User: The target is the Crinkler effector protein N-terminal domain-containing protein from Jimgerdemannia flammicorona, and the binder is a nanobody.

Target sequence: MNAINLNCLTFGDPVDRIFPVKVARTETVGELRKLIKKEKDPLFNNIPADELLLWLVSLPANDTALKNLSLENKLNPVDEIGEIVGDTSLNKKHVHIIVQLPKYYVPPSAMTPSTLSPSSIEGICV

Starting design: EVQLVESGGGLVQPGGSLRLSCAASGRTSTLRTMAWFRQAPGQEREFVAGINLILGSTLYADSVRGRFTNSRDNSKNTLYLQMNSLRAEDTAVYYCAASSRNFSRLYRNWNGYNYWGQGTLVTVSS

Structure prediction before any mutation:
């Protein structure tokens, strides 16, 4: 199979914010940044893709494992996903990629992982 | 400051099996990938199998896929290569290699690895 699902999580987010990203083994880490940005649209809309830093992990998807997270294995944007993940399947119940955002990013302060529907958008603005 | 020691080589008949071991010692927490290479007389070192130490995933050369299996014992920092259905063309010195570079990548080329063992001879002959 050419494609793989990678479980991603923004650094600092709780486990219920894990999101999968489907990526081909022939694509680069740089393309994965673009796919992550698309998956999180509109939250990352104003962040250039090259300012997303990706870190390789294999952590159980639970809050205890994430509290002790140390970012040590940065991914190189030019490397192909297949060169990182190899031939075998990944643990589907682990987080594989930690996404580190630039320090200037401020998340919506009114949102929590367990609450709200998106606000309705009234009409078209001029 | 990482040392690799291979063992388990020997003489075996075609169709037989051997299990190679690579014991890693020293500053092993800095390692990102490990691999097995082999070299027959008059030939260049050939990639056999690699493992991403973060994901636990493995990459195999086409010539050994289905016959050779990588595994590891995390408590002993030991990488194993189980070699089944051995053929005369598997005769070579087998080397354990490791990389502590900044990025996790399974290199098929020998120059991607900065630590090497001294090798163990495998002879497949009637």
């Amino acid at each position: 199979m050419n494609a793989i699902n990678l479980n991603c999580l923004t650094f600092g987010d709780p486990v219920d914010r894990i999101f999968p990203v489907k990526v081909a083994r022939t694509e680069t880490v740089g393309e994965l940044r673009k796919l992550i940005k698309k998956e999180k649209d509109p939250l990352f809309n104003n962040i250039p893709a090259d300012e997303l830093l990706l870190w390789l992990v294999s952590l159980p998807a639970n809050d205890t494992a994430l509290k002790n997270l140390s970012l040590e294995n940065k991914l190189n944007p030019v490397d192909e996903i297949g060169e990182i993940v190899g031939d075998t399947s990944l643990n589907k119940k682990h987080v594989h990629i930690i996404v580190q955002l630039p320090k200037y990013y401020v998340p919506p302060s009114a949102m929590t992982p367990s609450t709200l529907s998106p606000s309705s958008i009234e009409g078209i603005c001029v | 400051e990482v040392q690799l020691v291979e063992s388990g080589g020997g003489l075996v008949q075609p169709g037989g099996s051997l299990r190679l071991s690579c014991a890693a010692s020293g500053r092993t927490s800095t390692l990102r990938t490990m691999a097995w290479f082999r070299q027959a007389p008059g030939q260049e070192r050939e990639f056999v199998a690699g493992i991403n130490l973060i994901l636990g995933s493995t990459l195999y050369a086409d010539s050994v896929r289905g016959r050779f299996t990588n595994s590891r014992d995390n408590s002993k920092n030991t990488l194993y290569l189980q070699m089944n259905s051995l053929r005369a063309e598997d005769t070579a010195v087998y080397y354990c290699a490791a990389s502590s570079r900044n990025f996790s990548r399974l290199y098929r080329n020998w120059n991607g690895y900065n630590y090497w063992g001294q090798g163990t001879l495998v002879t497949v002959s009637s």

How does this design sit on the target?

Advisor: Every complex here is a computed model, so structures and outcomes alike are predictions, not measurements. Numbering runs sequentially along each chain.

In the binder's CDR2, I54 and L55 cover a hydrophobic patch around target L56, while N52, S57 and T58 hydrogen-bond to the target backbone. Framework residues Y60 and R65 engage target D87. CDR3 lies against target K74 to N76, D79 and helical E83, and R32 of CDR1 reaches target E72 and N73. This design is the first baseline.

User: What does the substitution L55M do in CDR2?

Advisor: L55M is far inferior by the score. Leucine nestles against target L56, I84, V85 and L90, whereas methionine trades I84 for H96. The patch may prefer leucine's branched shape.

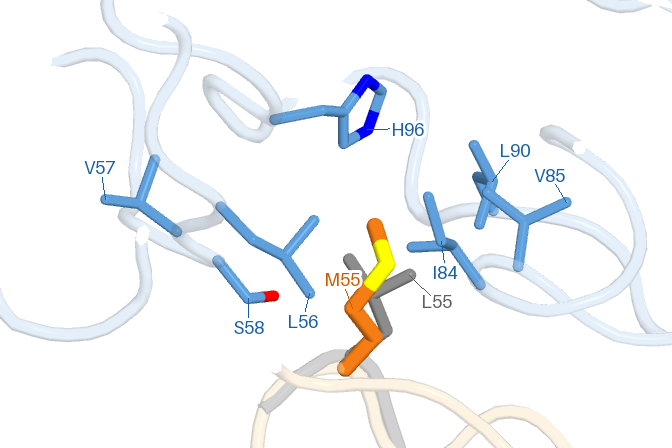
L55M beside target L56, I84, V85, L90 and H96, with the old side chain gray, the new one orange and target residues blue. Only one of the repeated predictions is pictured each time, with dashes for its possible hydrogen bonds; the text goes by what most predictions agree on, which may be fewer bonds.

User: And S57G, in the same loop?

Advisor: The score rates S57G inferior. Serine's hydrogen bond to the target V85 backbone disappears, and glycine only grazes target V85 and T88. Binder R32 gains a salt bridge to target E72 and binder R105 leans on target D79, apparently without compensating.

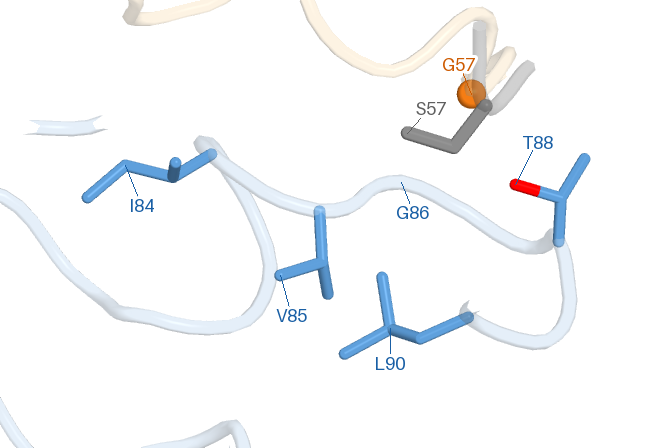
S57G near target V85, G86 and T88.

User: How about L55Y?

Advisor: L55Y is far inferior to the baseline. The variant cannot be placed reliably, so its contacts are unknown. Tyrosine may be too bulky for leucine's spot between target L56 and V85.

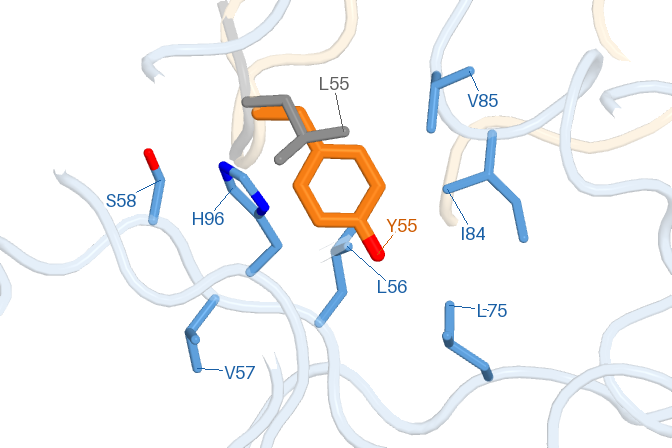
L55Y laid onto the earlier design's pose, with target L56, I84, V85 and H96.

User: What happens with S57N?

Advisor: S57N comes out inferior. Asparagine keeps the hydrogen bond to the target V85 backbone, rests against that residue and adds a bond to the target T88 backbone. These contacts do not explain the decline.

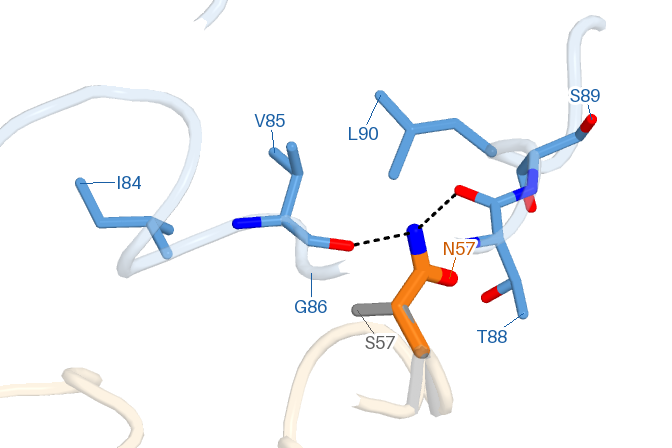
S57N alongside target V85, T88 and S89.

User: And S57I?

Advisor: By the score, S57I is far inferior, and its placement is uncertain. Isoleucine's side chain cannot replace serine's hydrogen bond to target V85 and may crowd the backbone there.

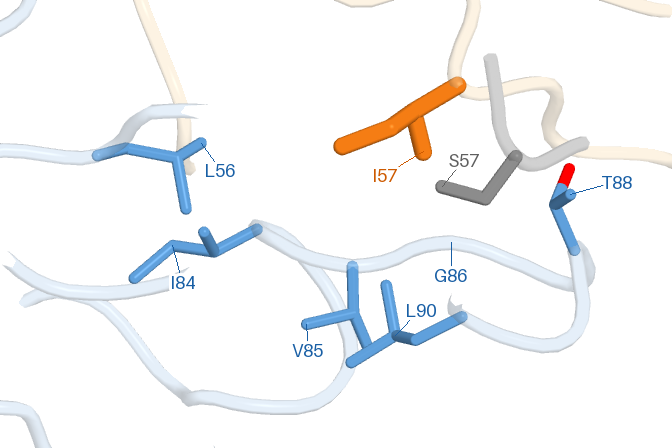
S57I with target I84, V85 and T88.

User: What about L106D in CDR3?

Advisor: L106D scores as inferior. Leucine's backbone hydrogen-bonds to that of target E83, while aspartate holds no lasting contact. Neighboring binder R105 also loses its packing and salt bridge with E83, although binder R32 gains a bridge to target E72. The new negative charge plausibly repels E83 and displaces the loop.

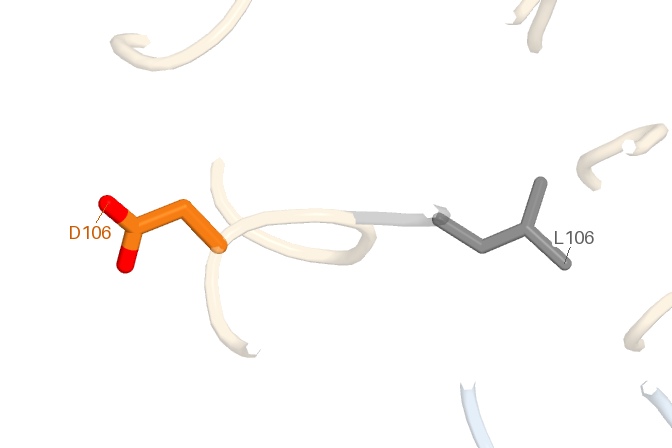
L106D with the old binder laid onto the new pose and no target residue close enough to be drawn.

User: What does S29D do in CDR1?

Advisor: S29D is superior by the score and becomes the baseline. Neither residue makes lasting contact with the target. Binder R105 now lies against target D79, but the contacts give no direct reason for the gain.

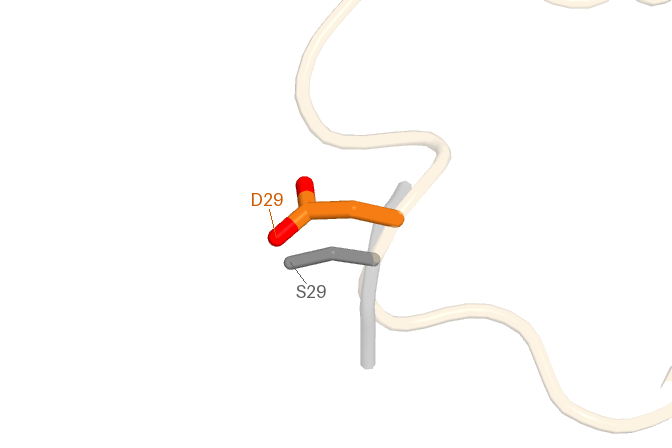
S29D, with no target residue close enough to be drawn.

User: With D29 in place, how does S57I fare?

Advisor: S57I is again far inferior, with no dependable binding arrangement. Losing serine's bond to target V85 while adding bulk remains a plausible cause.

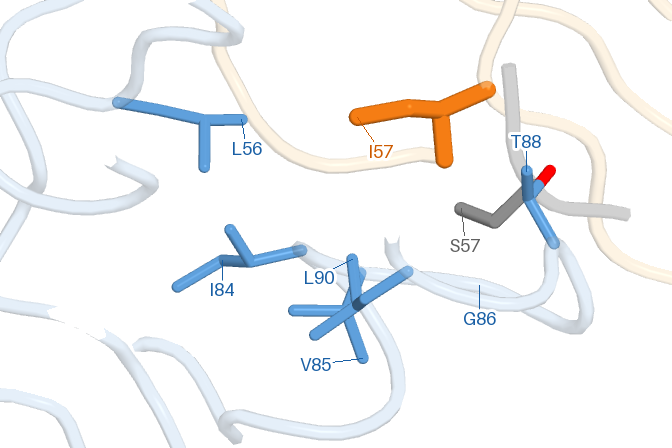
S57I near target I84, V85, G86 and T88.

User: And F103I in CDR3?

Advisor: F103I scores about level with the baseline, so phenylalanine stays. Its ring rests on target K74, L75 and N76, whereas isoleucine makes no consistent contact. That packing seems to contribute little, a reminder that touching the target does not make a residue essential.

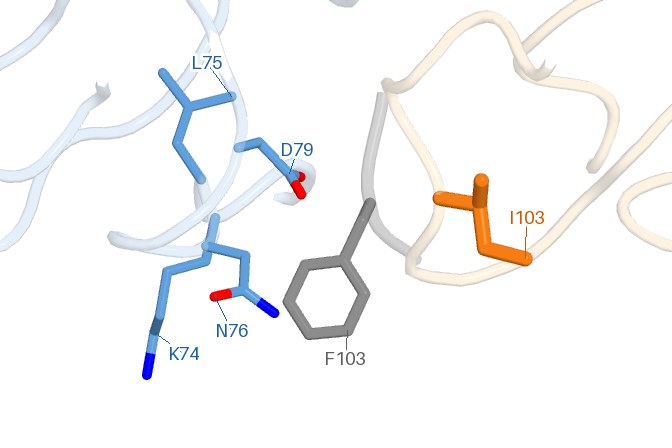
F103I beside target K74, L75, N76 and D79.

User: How does R32G compare?

Advisor: R32G is inferior by the score. In the baseline, arginine forms a salt bridge with target E72, and both hydrogen-bonds to and lies against target N73. Glycine has no side chain to reach this polar loop, which probably accounts for the drop.

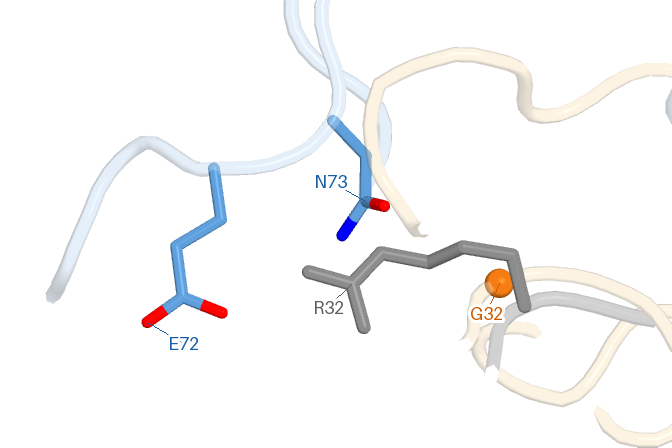
R32G with target E72 and N73.

User: What does I54K do?

Advisor: The I54K variant is far inferior. Isoleucine sits against target L56, V57 and N73, but with lysine the complex cannot be modelled with confidence. Burying a charge on this largely nonpolar surface would likely be costly, since it must give up its surrounding water.

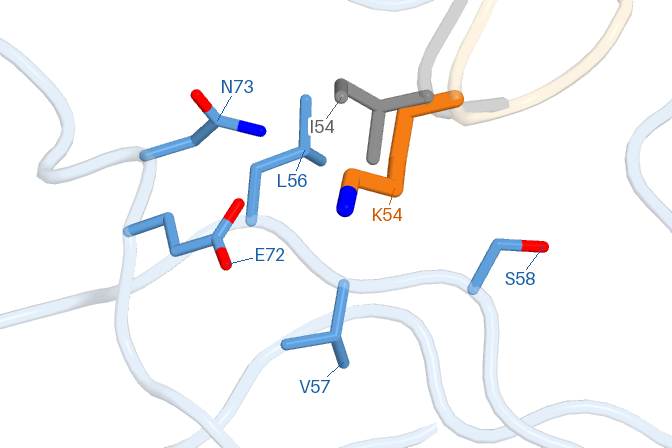
I54K near target L56, V57, E72 and N73.

User: And N52D?

Advisor: The score marks N52D as far inferior. Asparagine hydrogen-bonds to the target I84 backbone, while the variant's position is unresolved. Aspartate is nearly the same size, but it is charged and lacks the amide that donates hydrogen bonds, so it may be a poor partner for a backbone carbonyl.

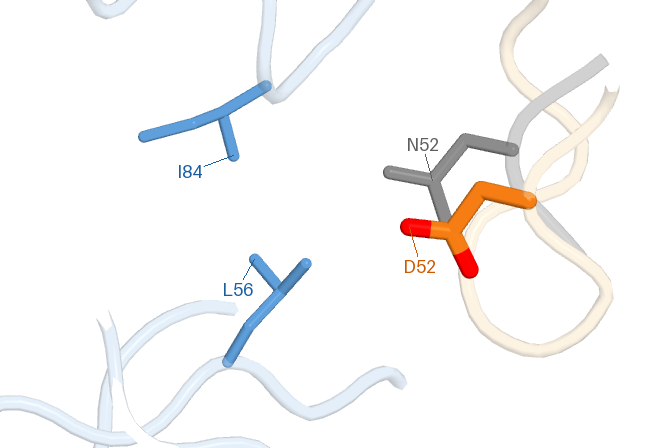
N52D beside target L56 and I84.

User: What happens with L106M?

Advisor: L106M is superior by the score and joins D29 in the baseline. Methionine preserves the backbone hydrogen bond with target E83 and adds contact with target I84. Its longer, flexible, uncharged side chain appears to reach hydrophobic surface that leucine misses.

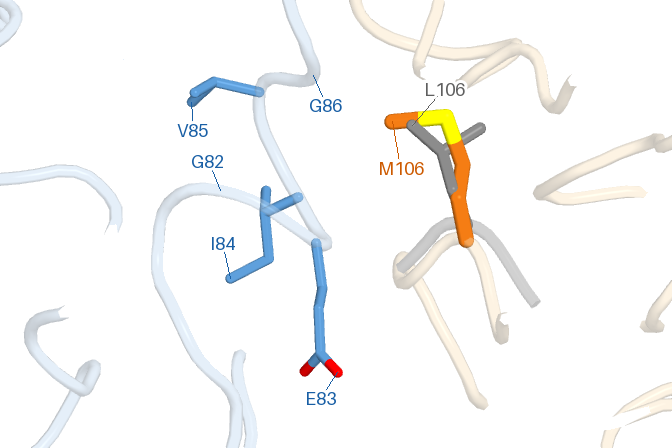
L106M alongside target G82, E83, I84 and V85.

User: How about S104A, nearby in CDR3?

Advisor: S104A comes out superior and is carried forward. Serine only brushes target L56, N73, L75 and I84, and alanine lightly touches just L56 and I84. Removing an unpaired hydroxyl from mostly nonpolar surroundings may help, though such faint contacts leave the cause uncertain.

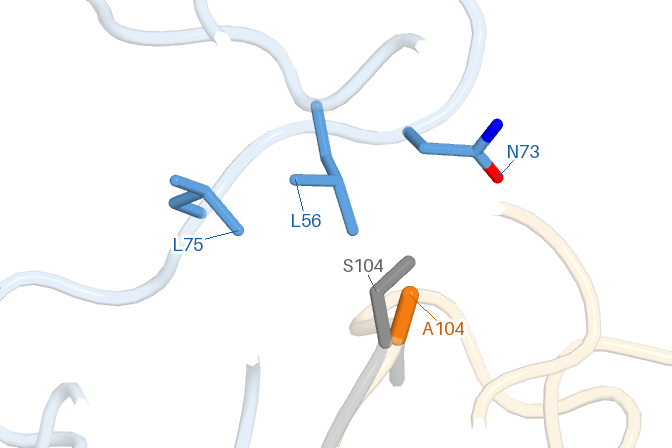
S104A near target L56, N73 and L75.

User: With A104 present, what does M106L do?

Advisor: M106L is inferior by the score, so methionine remains. Leucine keeps the backbone bond to target E83 but gives up the contact with target I84, supporting the idea that this packing is methionine's advantage.

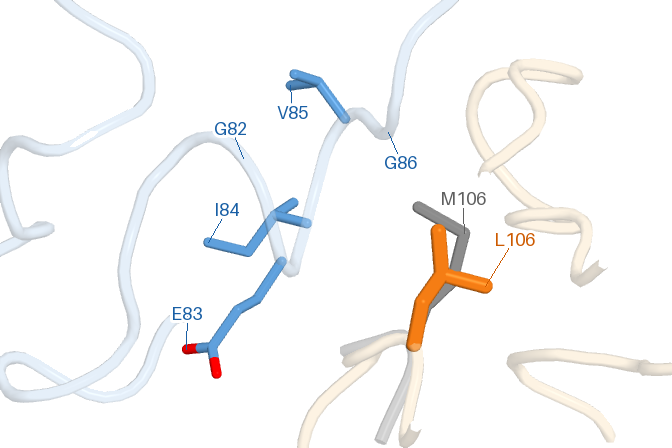
M106L with target E83, I84 and V85.

User: And S57G on this baseline?

Advisor: Once more, S57G scores as inferior. Glycine loses the bond to the target V85 backbone and merely skims target V85 and T88. A backbone-to-backbone bond between binder T58 and target T88 also disappears, suggesting that serine helps keep this stretch aligned.

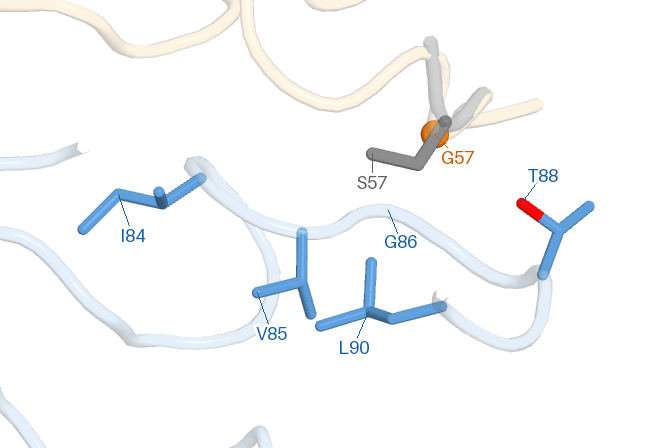
S57G beside target V85, G86 and T88.

User: Which design is best overall?

Advisor: The variant carrying S29D, S104A and L106M is best. It is far superior to the start by the score, and its interface is predicted with confidence.

Final design: EVQLVESGGGLVQPGGSLRLSCAASGRTDTLRTMAWFRQAPGQEREFVAGINLILGSTLYADSVRGRFTNSRDNSKNTLYLQMNSLRAEDTAVYYCAASSRNFARMYRNWNGYNYWGQGTLVTVSS

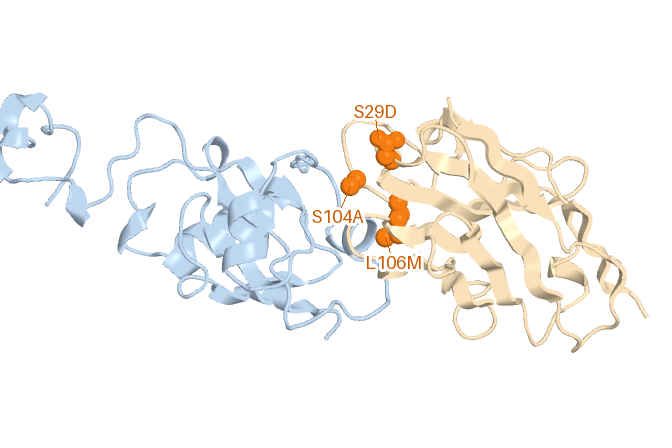
The whole final complex, with the target pale blue, the binder pale orange and the side chains changed by S29D, S104A and L106M as orange spheres.

User: What does this target want from a binder?

Advisor: The predictions favor a closely fitted CDR2. Branched aliphatic I54 and L55 cover the patch around target L56, while N52's neutral amide and S57's small hydroxyl bond to the backbone of target I84 and V85. Binder T58, Y60 and R65 hold target D87 in the models, though no variant tests them.

In CDR3, the predictions prefer a small nonpolar residue at 104 and methionine at 106 to reach target I84, with binder R105 and R108 pairing with the acidic surface around target E83. In CDR1, they favor arginine at 32 against target N73 and, for unclear reasons, aspartate at 29. Binder position 103 tolerates isoleucine.

They argue against negative charge at binder positions 52 and 106, lysine at 54, methionine or tyrosine at 55, glycine at 32, and either shrinking or enlarging the serine at 57.